The target is a putative TetR-family transcriptional regulator from Frankiaceae.

Target sequence: MTQSSLASPRPGGRPRDESRDHAIRSATLDLLAELGYDGVTMDRVAARARAGKATIYRRWPSKLAMVMDAINAFAEERMPTPDTGSLRLDIVEFLTSFHEAIRGGRGRIIAELISEMPRNPDLRNALRGGLWTQREASSHAIVEHAIARGELRPDIDHAILMEIGTAIILQRVLLTGETVDRPFLESIVDDIVIRYAA

Starting binder: SLREYREEGEAILEAAEENPGDPEAAVEYFFLLQDLFVRFALAFWRAVRSGEEVDDDDVELLREMVEINAEARRLLR

All structures and outcomes here are computed predictions, and none has been measured in an experiment.

## Trial 1: Positions 26 and 54

The binder's Ala26, in helix 2, has no steady target contact, and its loop residue Val54 grazes the target's Arg195. Does Ala26Leu/Val54Ile impair predicted binding?

Result: No, it stays about the same, and the starting binder remains the parent sequence. Leu26 finds no partner and Ile54 still only grazes, so the added bulk probably has little to pack against.

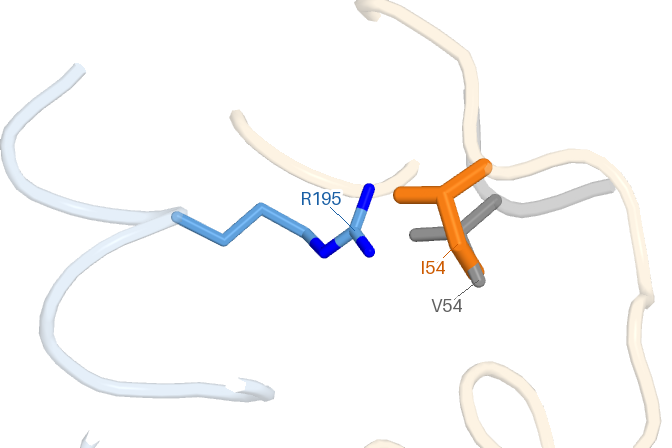
Val54Ile beside the target's Arg195, with the old side chain gray, the new one orange and target residues blue. Here and below, any dashes link polar atoms that lie close in one sampled model; the text counts only contacts that most of the models share.

## Trial 2: Positions 23 and 45

In helix 2, Pro23 rests on the target's Pro118. Trp45 covers the target's Phe184, Ile188 and Ile192 and hydrogen-bonds to Ser187 and Asp191. Is predicted binding up, down or flat after Pro23Ile/Trp45Leu?

Result: Flat, so neither mutation is kept. Ile23 still meets Pro118. Leu45 loses the hydrogen bonds but lies against Ser187, Asp191 and Ile192, suggesting that the tryptophan ring is dispensable.

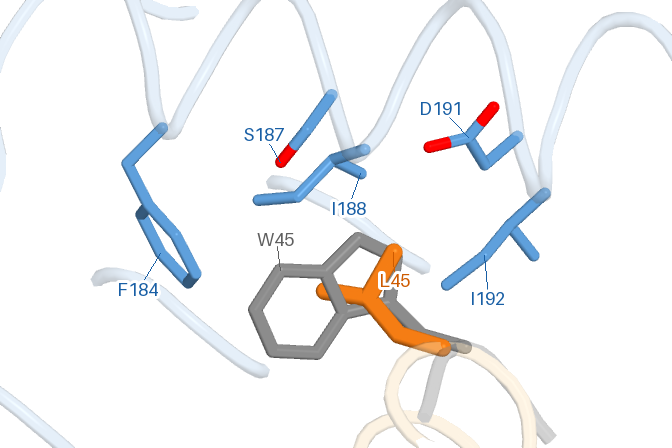
Trp45Leu with the target's Phe184, Ser187, Ile188, Asp191 and Ile192.

## Trial 3: Positions 42 and 73

Leu42, in helix 2, touches the target's Ile168, while Arg73, in helix 3, forms a salt bridge with the target's Glu163. Is the Leu42Ser/Arg73Leu variant predicted to bind less well than the parent sequence?

Result: Yes, less well, and it is dropped. Its placement on the target is uncertain. Losing either the hydrophobic contact or the charge pair could be responsible.

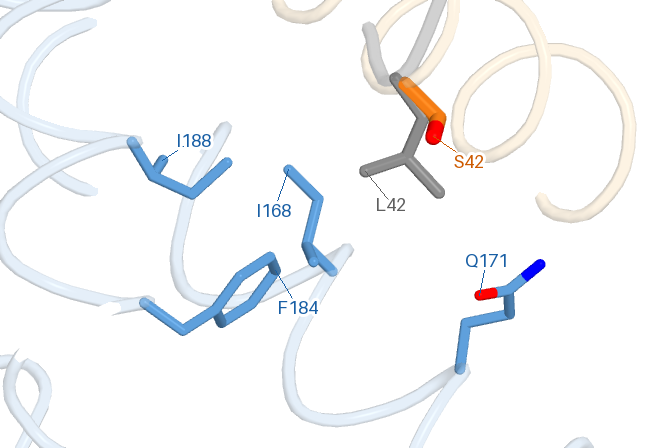
Leu42Ser, laid onto the parent's pose, with the target's Ile168, Gln171, Phe184 and Ile188.

## Trial 4: Positions 27 and 45

Val27, in helix 2, touches the target's Pro118, and Trp45 spans the target's patch from Phe184 to Ile192. Does Val27Trp/Trp45Arg impair predicted binding?

Result: No, it improves greatly, and the variant becomes the parent sequence. Trp27 reaches Met117 and Arg124 as well as Pro118, plausibly burying more surface. Arg45 keeps the hydrogen bond to Ser187 and lies along Phe184, Asp191 and Ile192, where a long chain with a positive tip seems to suit the mixed hydrophobic and acidic surface. Either mutation could drive the gain.

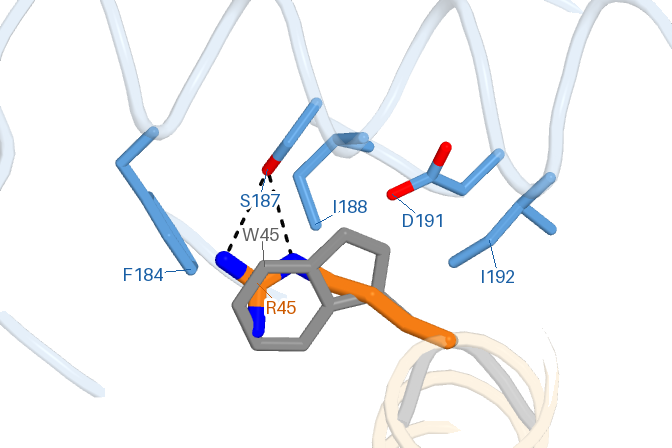
Trp45Arg with the target's Phe184, Ser187, Ile188, Asp191 and Ile192.

## Trial 5: Positions 35, 71 and 77

Asp35, in helix 2, hydrogen-bonds to the target's Gln171. Glu71, in helix 3, has no steady contact, and the terminal Arg77 brushes the target's Arg128. Is predicted binding up, down or flat after Asp35Pro/Glu71Arg/Arg77Gln?

Result: Up, and all three mutations carry forward. Pro35 and Gln77 only skim the same neighbors and Arg71 has no partner, though the binder's Arg73 now meets the target's Trp132. Removing a positive charge near Arg128 may help, but the contacts offer no clear explanation.

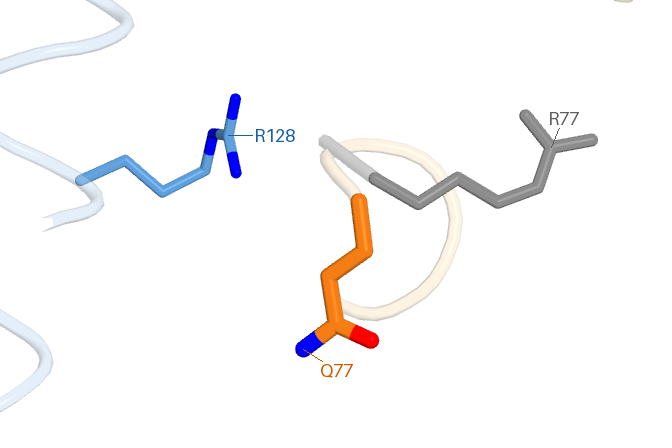
Arg77Gln near the target's Arg128, with the old binder laid onto the new pose.

## Trial 6: Positions 5, 66 and 69

Tyr5, in helix 1, makes no steady contact. In helix 3, Val66 sits against the target's Ile160, Ile164 and Tyr196, and Asn69 grazes the target's Glu163. Is Tyr5Leu/Val66Leu/Asn69Lys predicted to bind less well than the parent sequence?

Result: Yes, far less well, so the parent stays. Lys69 gains a salt bridge to Glu163 and Leu66 keeps valine's partners, but the binder's Leu42 loses touch with the target's Phe184. Leucine may fit poorly at 66, or losing Tyr5 may disturb the binder's fold.

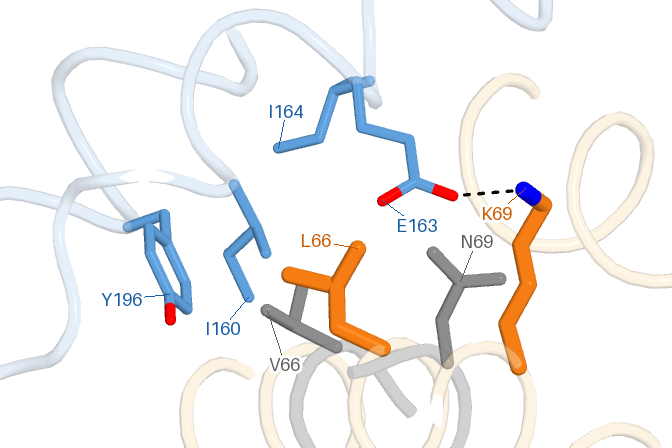
Val66Leu and Asn69Lys with the target's Ile160, Glu163, Ile164 and Tyr196.

## Trial 7: Positions 31, 41 and 42

Along helix 2, Phe31 contacts the target's Ile114 and Pro118, Ala41 skims its Ile164, Ile168 and Ile192, and Leu42 meets its Ile168 and Phe184. Does Phe31Met/Ala41Met/Leu42Trp impair predicted binding?

Result: Yes, and the mutations are discarded. Met41 now presses on those isoleucines and Trp42 adds Ile188, but Met31 only brushes Ile114. Lost aromatic packing at 31, or crowding around 41 and 42, may outweigh the new contacts.

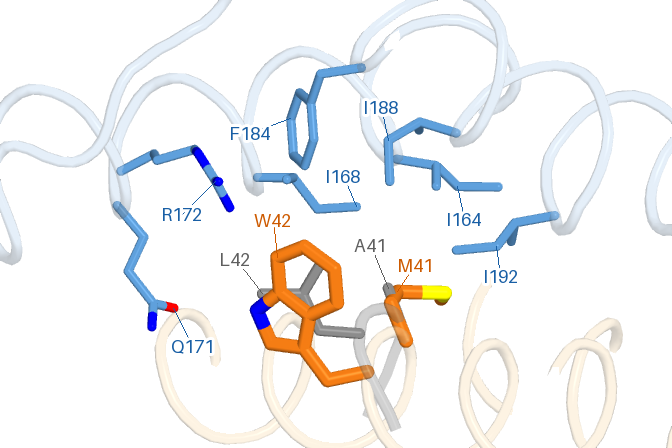
Leu42Trp and Ala41Met with the target's Ile164, Ile168, Phe184, Ile188, Ile192 and neighbors.

## Trial 8: Positions 58, 69 and 73

In helix 3, Asp58 has no steady contact, Asn69 grazes the target's Glu163, and Arg73 pairs with that glutamate while leaning on the target's Trp132. Is predicted binding up, down or flat after Asp58Val/Asn69Lys/Arg73Lys?

Result: Up, giving a new parent sequence. Val58 has no target partner, Lys69 lies against Ile160 and Glu163, and Lys73 keeps Trp132 while bridging both Glu136 and Glu163. The lysines appear well matched to this acidic patch, which suggests that Lys69 alone does not explain trial 6.

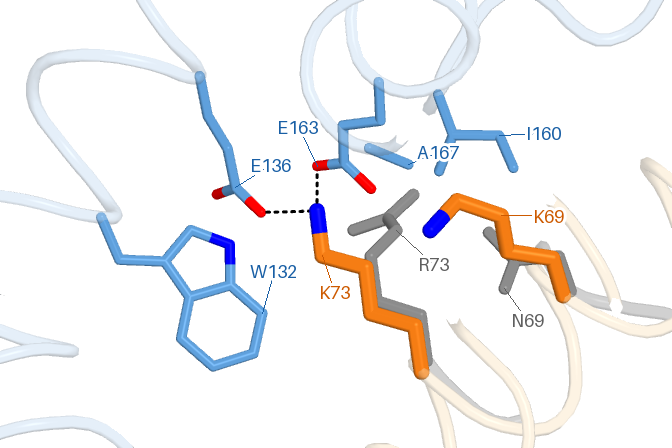
Arg73Lys and Asn69Lys with the target's Trp132, Glu136, Ile160, Glu163 and Ala167.

## Trial 9: Positions 28, 62 and 73

Glu28, in helix 2, touches the target's Pro118, and Leu62, in helix 3, its Ile192 and Tyr196. Lys73 meets the target's Trp132, Glu136 and Glu163. Is Glu28Tyr/Leu62Phe/Lys73Arg predicted to bind less well than the parent sequence?

Result: Yes, far less well, and nothing is kept. Phe62 adds Ile164, but Tyr28 has no steady contact and Arg73 retains only Glu163. The binder's Trp27 also loses Met117, Arg124 and Trp132, hinting at a costly shift of the interface.

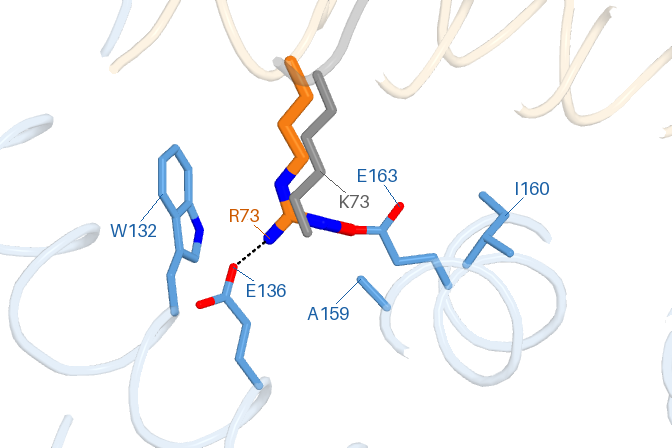
Lys73Arg with the target's Trp132, Glu136, Ala159, Ile160 and Glu163.

## Trial 10: Positions 42, 49 and 62

Leu42 rests on the target's Ile168 and Phe184, and Leu62 on its Ile192 and Tyr196. Arg49, in helix 2, forms a salt bridge with the target's Asp191. Does Leu42Arg/Arg49Lys/Leu62Asn impair predicted binding?

Result: Yes, severely, so the parent stands. No reliable bound structure emerges. Lys49 preserves the charge, making the polar replacements for the leucines the likelier cause.

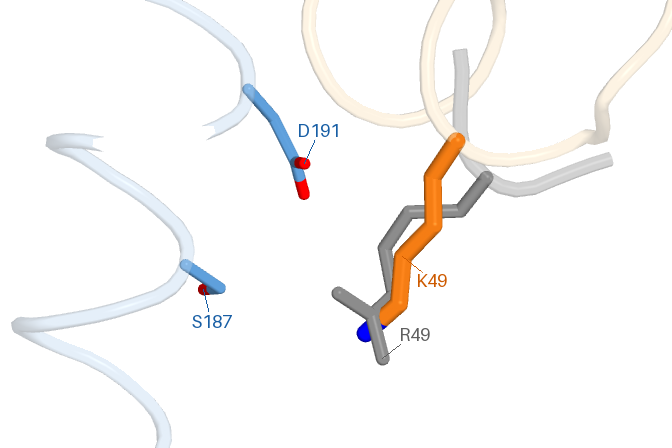
Arg49Lys, laid onto the parent's pose, with the target's Ser187 and Asp191.

## Trial 11: Positions 24, 48 and 63

In helix 2, Glu24 touches the target's Pro118 and Arg119, and Val48 its Asp191 and Arg195. Arg63, in helix 3, hydrogen-bonds to the target's backbone at Tyr196 and Ala198. Is predicted binding up, down or flat after Glu24Arg/Val48Trp/Arg63Asp?

Result: Sharply down, and the variant is set aside. Its pose is uncertain, but each mutation is suspect: Arg24 could repel Arg119, Trp48 may be too bulky, and aspartate cannot donate arginine's hydrogen bonds.

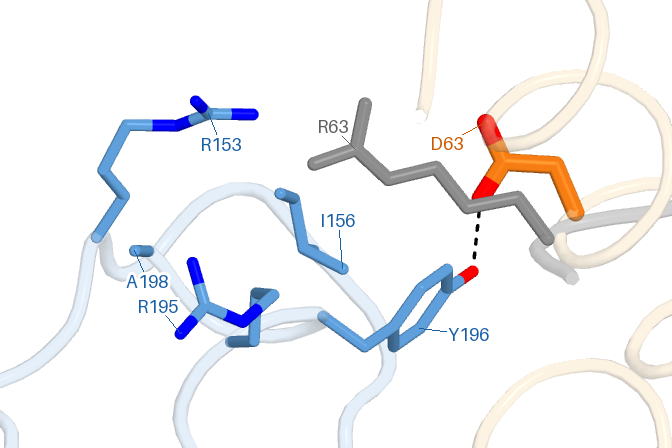
Arg63Asp with the target's Arg153, Ile156, Arg195, Tyr196 and Ala198.

## Trial 12: Positions 38, 59 and 77

Val38, in helix 2, nestles against the target's Ala167, Ile168 and Gln171. Val59, in helix 3, skims the target's Arg195, and Gln77 its Arg128. Is Val38Phe/Val59Tyr/Gln77Thr predicted to bind less well than the parent sequence?

Result: Yes, far less well, and it is not kept. Phe38 holds only Ala167, while Tyr59 and Thr77 make glancing contacts. The binder's Arg45 leaves Asp191 and nears the target's like-charged Arg172, perhaps because the ring at 38 displaces the helix.

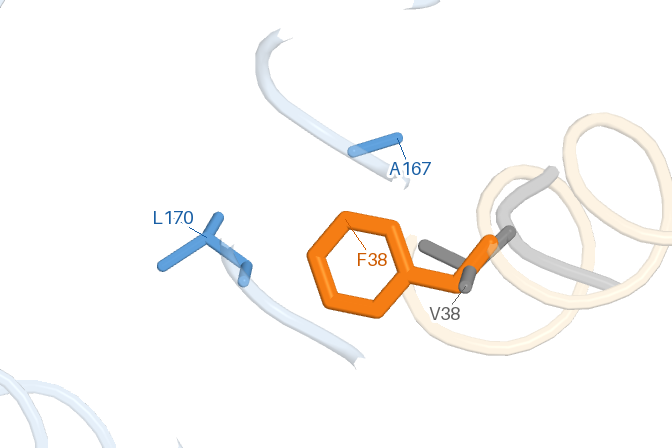
Val38Phe with the target's Ala167 and Leu170, the old binder laid onto the new pose.

## Trial 13: Positions 28 and 62

Glu28 touches the target's Pro118, and Leu62 its Ile192 and Tyr196. Does Glu28Tyr/Leu62Phe impair predicted binding when Lys73 stays in place?

Result: Yes, though less than in trial 9, and the parent is retained. Again Tyr28 has no partner, Phe62 adds Ile164 and Trp27 loses contacts, so this pair suffices for that shift. Trial 9 differs only by Lys73Arg, implying that arginine there adds a penalty, possibly by missing Glu136 and Trp132.

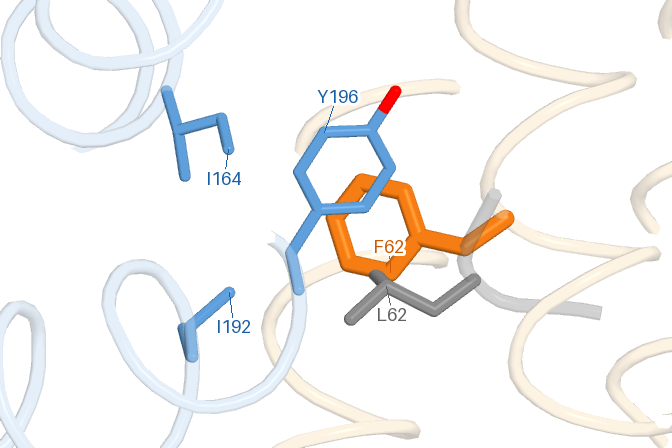
Leu62Phe with the target's Ile164, Ile192 and Tyr196.

## Trial 14: Positions 63, 70 and 73

Along helix 3, Arg63 hydrogen-bonds to the target's backbone, Ala70 touches its Ile160, and Lys73 meets its Trp132, Glu136 and Glu163. Is predicted binding up, down or flat after Arg63Leu/Ala70Val/Lys73Arg?

Result: Far down, leaving the parent unchanged. Leu63 touches the target's Tyr196 without hydrogen bonding, Val70 gains no partner, and Arg73 again keeps only Glu163. The lost polar contacts are a plausible cause.

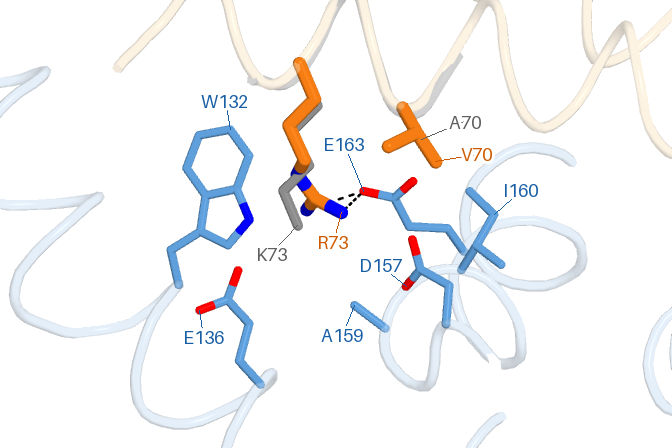
Lys73Arg and Ala70Val with the target's Trp132, Glu136, Ile160, Glu163 and neighbors.

## Trial 15: Positions 38, 67 and 76

Val38 contacts the target's Ala167, Ile168 and Gln171. In helix 3, Glu67 sits near the target's like-charged Asp157, while Leu76 rests on its Trp132 and makes a backbone hydrogen bond to its Arg128. Is Val38Phe/Glu67Arg/Leu76Val predicted to bind less well than the parent sequence?

Result: Yes, far less well, and it is discarded. Arg67 removes the repulsion but finds no partner, and Val76 loses Trp132. Phe38 keeps valine's neighbors this time, yet the binder's Val66 and Ala70 lose hydrophobic contacts. As in trial 12, the ring may be too large, though it is never tested alone.

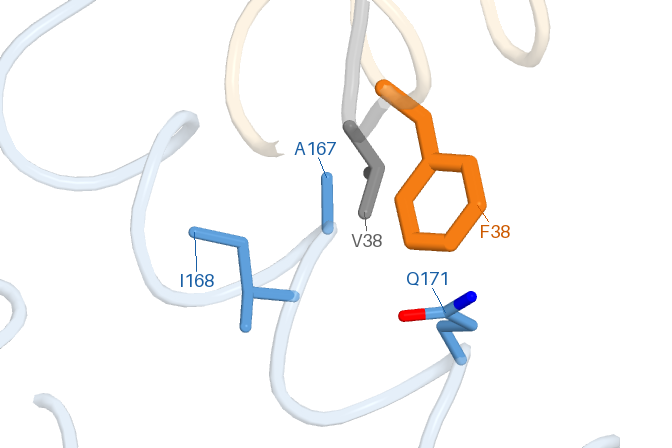
Val38Phe with the target's Ala167, Ile168 and Gln171.

## What the target wants

The best design comes from trial 8 and is predicted to bind far better than the starting binder, with a confidently modelled interface. It carries Val27Trp/Asp35Pro/Trp45Arg/Asp58Val/Asn69Lys/Glu71Arg/Arg73Lys/Arg77Gln.

Final binder: SLREYREEGEAILEAAEENPGDPEAAWEYFFLLQPLFVRFALAFRRAVRSGEEVDDDVVELLREMVEIKARAKRLLQ

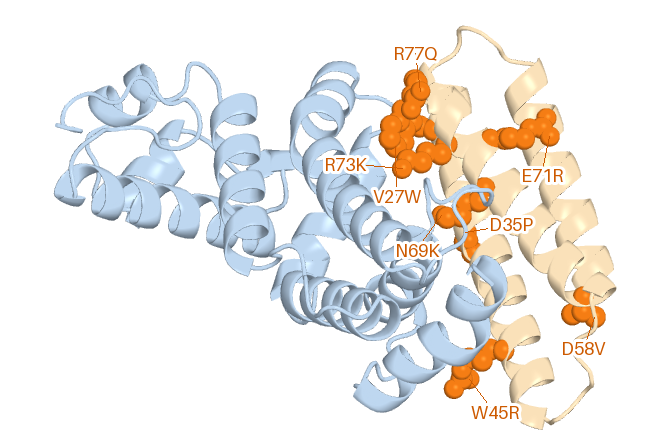
The final complex, with the target pale blue, the binder pale orange and side chains that differ from the start as orange spheres.

Binder helices 2 and 3 carry the interface. The predictions favor aromatic side chains at binder positions 27 and 31, over the target's Met117 and Pro118. They favor modest aliphatic ones at 38, 42, 62 and 66, against the target's hydrophobic surface of Ile160, Ile164, Ile168, Ile192 and Tyr196, and leucine at 76 against its Trp132.

Around that core, the predictions favor positive side chains: arginines at 45 and 49 near the target's Asp191, arginine at 63 for backbone hydrogen bonds, and lysines at 69 and 73 near the target's Glu163, with Lys73 also reaching Glu136.

They argue against making the core leucines polar, enlarging the core residues, or giving up Arg63 or Lys73. Most of these preferences are inferred from mutations made together, and lysine over arginine at 73 has the most direct support.